# Mutating a nanobody against a bacterial plasmid stabilization protein

The target is a bacterial plasmid stabilization protein: MYKAIFHKDAVKFYKRADTNLRKRINSAIEIILQNPRYHIHIKKLHGDLSNMYRYRLGDIRIIYEIHADIETIRIKVIEQRGSTYK

The starting nanobody, numbered sequentially along its chain, is: EVQLVESGGGVVQPGGSLRLSCAASGFTIADYQMSWVRQAPGKGPEWVSSIIQGIDLKLYADSVKGRFTISRDNSKNTLYLQMNSLRPEDTALYYCAKENQDSGRPDYSSQGTLVTVSS

All structures and binding outcomes here are computed, not measured.

## Q33->L

Does Q33->L weaken the binder's hold on the target?

Prediction: Yes, severely. The binder's Q33 hydrogen-bonds to the backbone of target A4 and F6 and rests against I5, all on one strand. Leucine's side chain cannot form those bonds, and the mutant has no reliable modelled pose. The starting design remains the baseline.

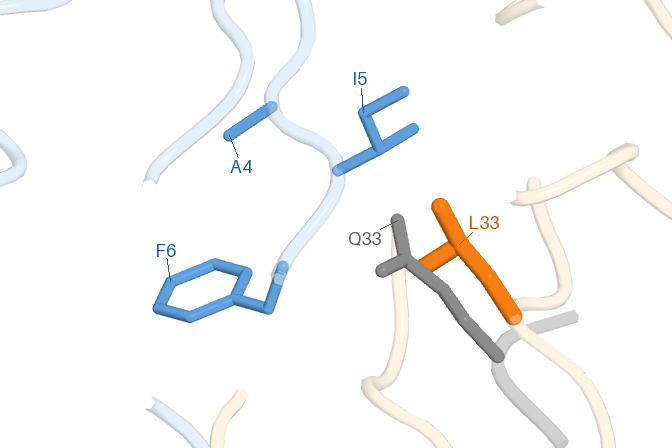
Q33->L, with the old side chain in gray, the new one in orange, and target A4, I5 and F6 in blue. The close-ups each come from a single predicted structure, whose polar contacts are dashed; the description keeps to bonds found in a majority of the models.

## E99->D

Is E99->D a gain or a loss for binding?

Prediction: Seemingly neither. Aspartate is shorter but still negative, and it preserves both the salt bridge to target K3 and the packing against K3 and I5. The baseline keeps E99.

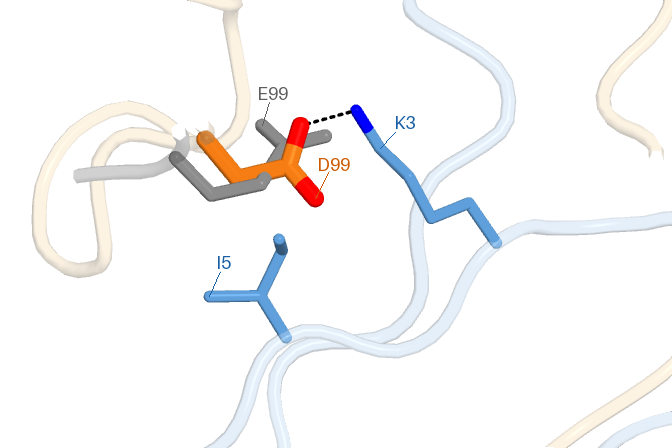
E99->D beside target K3 and I5.

## S35->Y

In what direction, if any, does S35->Y move binding?

Prediction: Downward. Serine only grazes target K3, while tyrosine presses against it. Binder E99 loses its packing and salt bridge with that lysine, and binder R105 leaves target I70. The ring probably crowds out a more useful charge pair, so S35 stays.

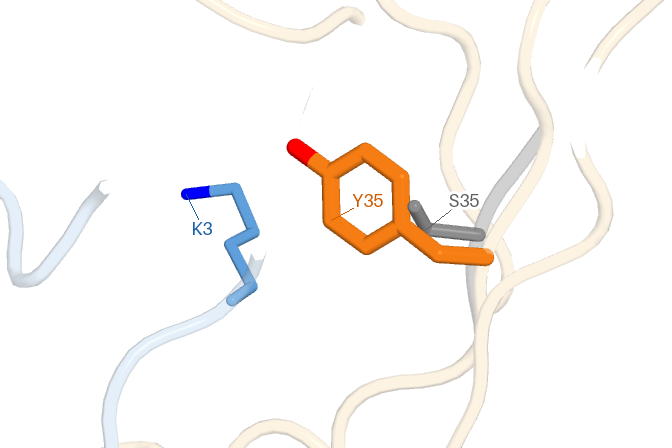
S35->Y beside target K3.

## L59->E + Q101->M

Does L59->E + Q101->M loosen the binder's grip?

Prediction: Yes, greatly. Leucine 59 brushes target A4, F6, I29 and L33, whereas glutamate brushes only the last two. Methionine 101 keeps a backbone hydrogen bond to target R74 but loses glutamine's packing and hydrogen bond with F6.

Binder Q53 gains a bond to the target F6 backbone, and binder E99 stops packing against K3. A charge beside nonpolar residues may be costly, but the two mutations' effects cannot be separated. Neither is kept.

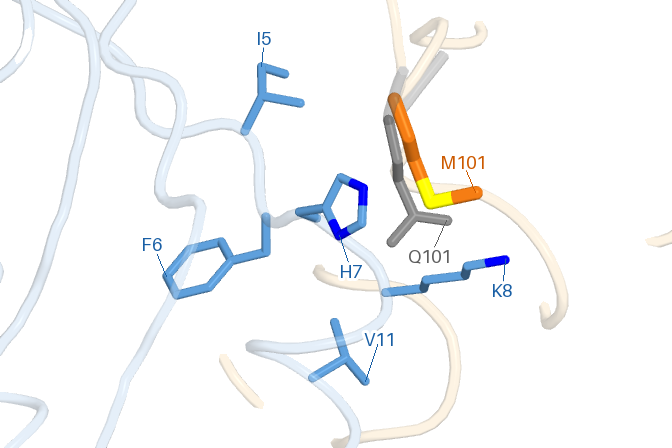
Q101->M with target I5, F6, H7, K8 and V11.

## I52->N + L59->I

Does I52->N + L59->I come out as a gain or a loss?

Prediction: Seemingly a large loss. Position 52 still meets target F6, and isoleucine 59 sits more closely against target F6 and L33 than leucine does. Binder Q53 gains target V11, while binder R105 loses I70. These contacts do not explain the drop, and the baseline is unchanged.

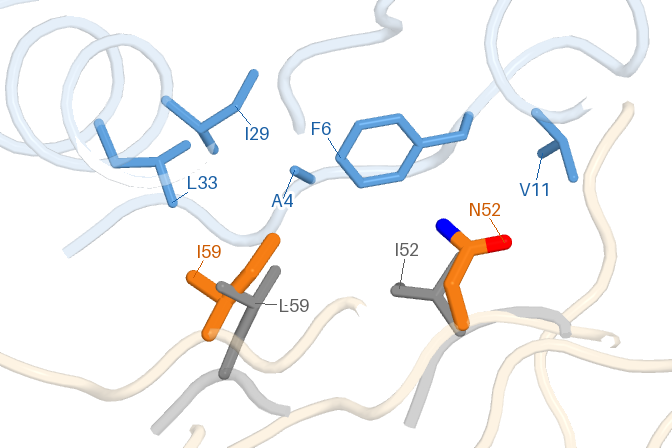
I52->N + L59->I among target A4, F6, V11, I29 and L33.

## Q33->Y

Which way, if at all, does Q33->Y shift binding?

Prediction: Sharply downward, with no dependable placement on the target. Tyrosine can hydrogen-bond, but its long, rigid ring presumably cannot reproduce glutamine's fit to the backbone of target A4 and F6. Q33 stays.

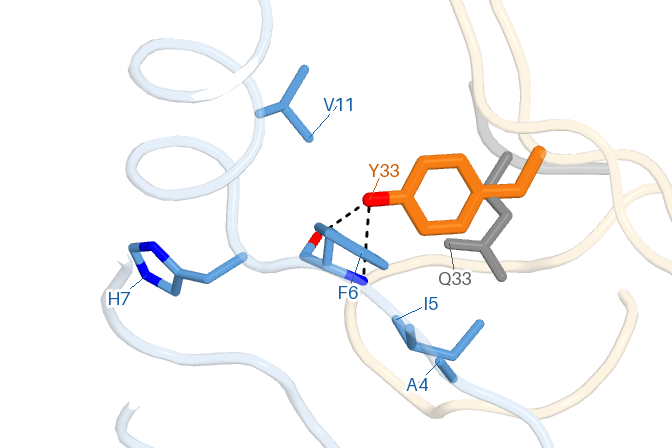
Q33->Y near target A4, I5, F6, H7 and V11.

## E99->R

Does E99->R reduce the binder's hold?

Prediction: Yes, drastically, and no convincing bound arrangement emerges. Glutamate pairs with the positive target K3, so a larger, positive arginine probably brings repulsion and crowding. E99 stays.

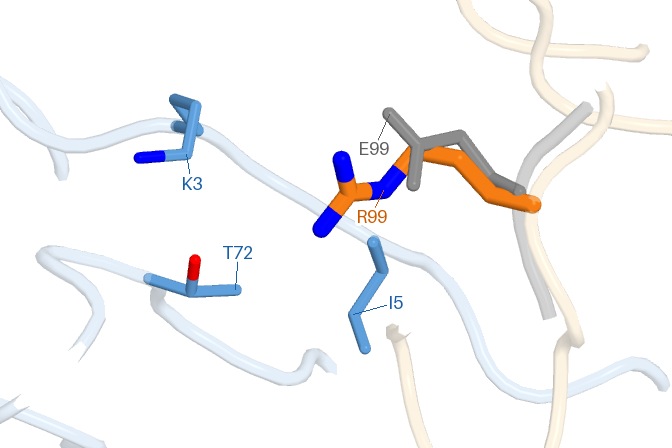
E99->R near target K3, I5 and T72.

## Q101->V

Does binding gain or lose from Q101->V?

Prediction: It appears to gain. Valine gives up glutamine's hydrogen bond to the target F6 backbone, and the backbone bond to R74 is absent from this model. In exchange, it lies against target I5 as well as F6. A compact, branched hydrophobe seems to suit this stretch of strand, and V101 joins the baseline.

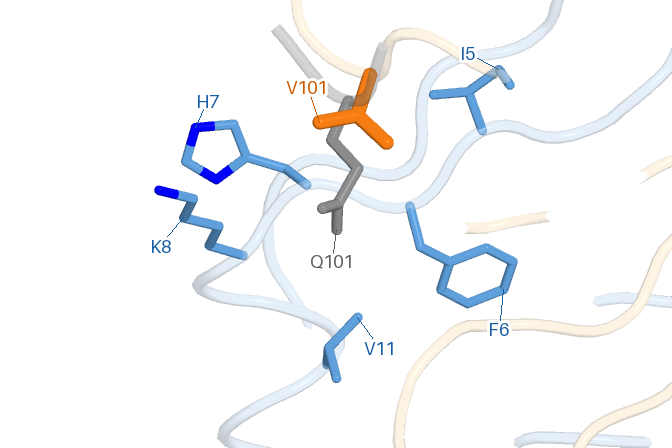
Q101->V with target I5, F6, H7, K8 and V11.

## L57->N + S103->Y

Where does L57->N + S103->Y take binding?

Prediction: Downward. Asparagine 57 keeps target Y14 and hydrogen-bonds to N26, but loses leucine's contact with F6. Position 103 only skims target I70 either way. Binder W47 gains target L33, and binder L59 gains F6 and N26. Less nonpolar surface at 57 may be the cost, though the pairing leaves that uncertain. Both mutations are dropped.

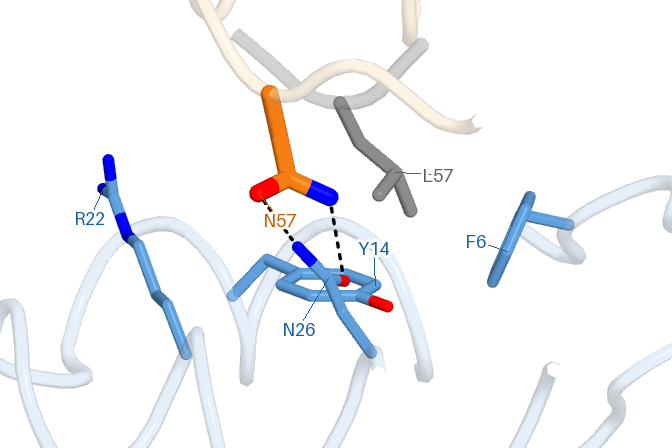
L57->N with target F6, Y14, R22 and N26.

## V101->P

Does V101->P weaken the hold on the target?

Prediction: Yes. Proline shows a backbone hydrogen bond to target R74 but lacks valine's packing against I5 and F6. Binder G104 also loses its backbone bond to target K3, perhaps because proline constrains the loop. V101 stays.

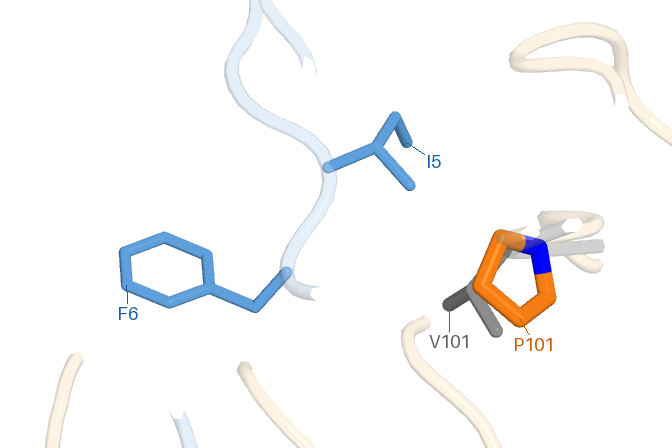
V101->P beside target I5 and F6.

## I55->T + G104->L

Is I55->T + G104->L a gain or a loss?

Prediction: Seemingly a gain. Threonine 55 retains isoleucine's contacts with target Y14 and K15. Position 104 trades glycine's backbone bond to target K3 for leucine packing against I5, H67, I70, T72 and R74. Binder V101 picks up target H7, while binder R105 releases I70.

Filling space at 104 is a plausible explanation, although neither mutation is tested alone. Both enter the baseline.

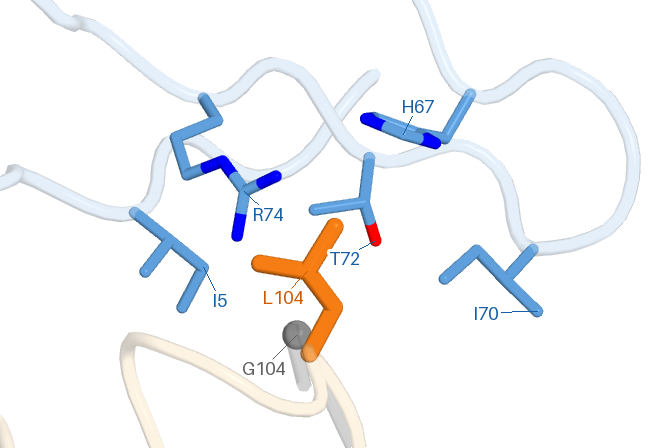
G104->L among target I5, H67, I70, T72 and R74.

## T55->W

In which direction, if any, does T55->W push binding?

Prediction: Downward. Threonine sits against Y14 and K15 on a target helix, while tryptophan, possibly too bulky, finds no lasting contact. Binder V101 also loses target H7. Binder D56 gains target Y14 and a salt bridge to R22, and binder L59 gains F6, apparently without compensating. T55 stays.

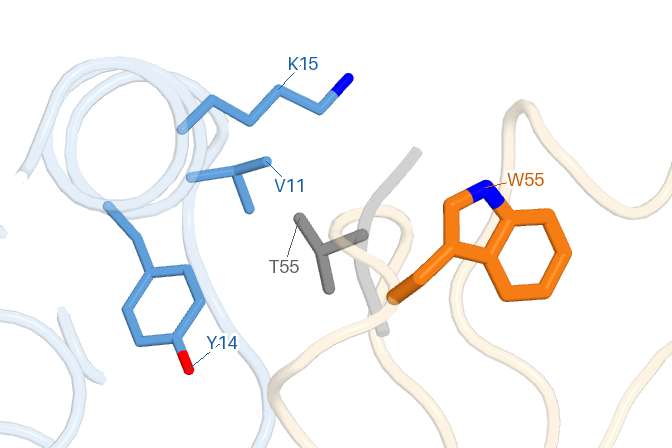
T55->W near target V11, Y14 and K15.

## V101->F

Does V101->F loosen the hold?

Prediction: No, it is about the same. Phenylalanine keeps valine's contacts with target I5 and H7 and its backbone bond to R74, and adds packing against F6, R74, I75 and K76. Binder I52, D56 and L59 also gain contacts, but binder D102 loses its backbone bond to target R74. More contact need not improve predicted binding, and V101 stays.

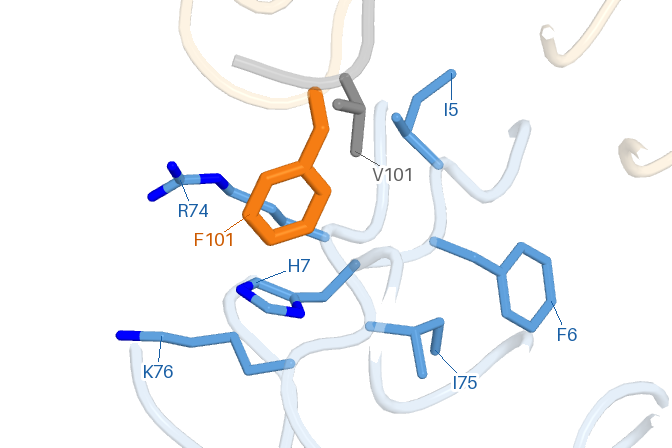
V101->F with target I5, F6, H7, R74, I75 and K76.

## L57->Y

Does L57->Y count as a gain or a loss?

Prediction: Apparently a gain. Tyrosine keeps leucine's contacts with target F6 and Y14 and extends to the helix residues N26 and I29. Binder L59 also settles against target F6. The ring seems well sized to span this largely nonpolar patch, and Y57 joins the baseline.

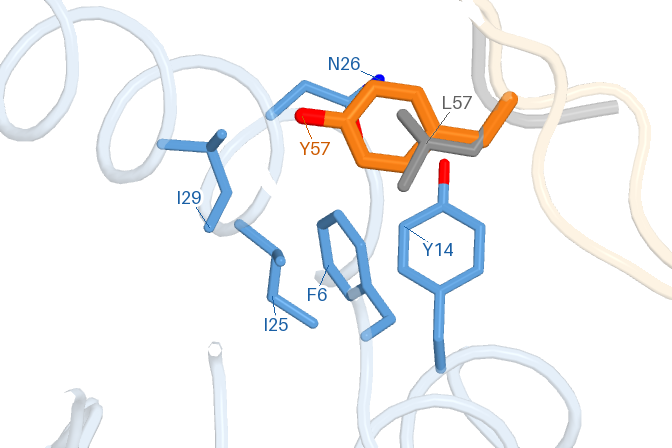
L57->Y among target F6, Y14, I25, N26 and I29.

## L104->Q

Which way, if any, does L104->Q move binding?

Prediction: Steeply downward. Glutamine still reaches target I70 and R74 but loses I5 and H67. Binder W47 and L59 lose target M1 and F6 respectively, and binder D102 loses its backbone bond to R74. The site appears to prefer a hydrophobic side chain to an amide, so L104 stays.

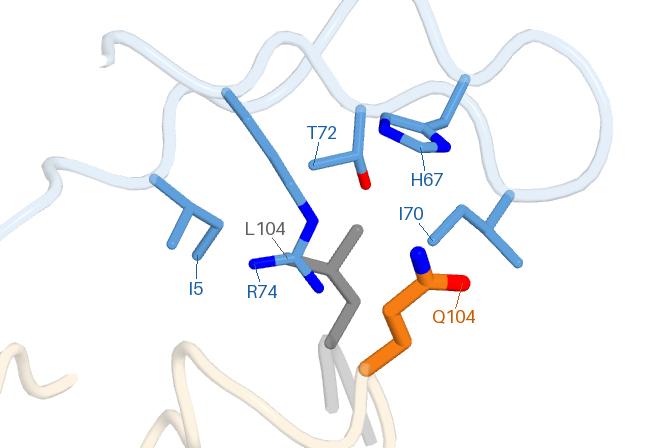
L104->Q among target I5, H67, I70, T72 and R74.

## Q33->V

Does Q33->V reduce the binder's grip?

Prediction: Yes, greatly. Valine still contacts target I5 but cannot hydrogen-bond to the backbone of A4 and F6, and binder L59 slips off target F6. Together with the leucine and tyrosine mutants, this suggests that glutamine's amide is what matters here. Q33 stays.

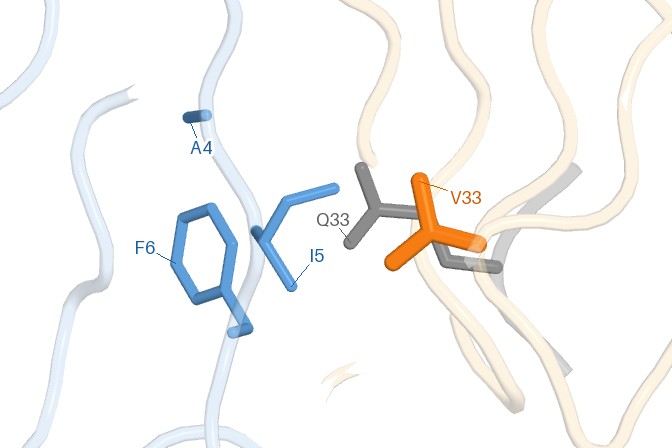
Q33->V beside target A4, I5 and F6.

## I55->T + L57->Y + Q101->V + G104->L

The best design carries these four mutations. It has a confidently modelled interface and is predicted to bind far better than the starting nanobody.

Its sequence is: EVQLVESGGGVVQPGGSLRLSCAASGFTIADYQMSWVRQAPGKGPEWVSSIIQGTDYKLYADSVKGRFTISRDNSKNTLYLQMNSLRPEDTALYYCAKENVDSLRPDYSSQGTLVTVSS

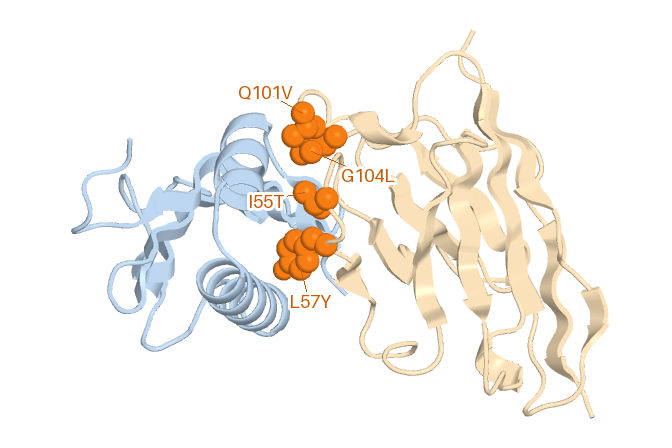
The final complex, with the target in pale blue, the binder in pale orange and the mutated side chains as orange spheres.

## What this target wants from a binder

The predictions favor two polar anchors on the target strand running from K3 to F6: glutamine at binder position 33 to bond with the backbone, and glutamate or aspartate at 99 to pair with K3.

Around those anchors, they favor well-fitted packing. That means tyrosine at binder 57 against target F6, Y14, N26 and I29, and leucine at binder 104 against target I5, H67, I70 and R74. At binder 101, valine and phenylalanine serve about equally beside target I5 and H7. Binder 55 accommodates a modest side chain such as threonine against target Y14 and K15.

On the binder, the predictions argue against replacing Q33, reversing the charge at 99, adding large rings at 35 or 55, and using proline at 101 or glutamine at 104. Asparagine at 52 or 57 and glutamate at 59 also look doubtful, though each appears only alongside another mutation.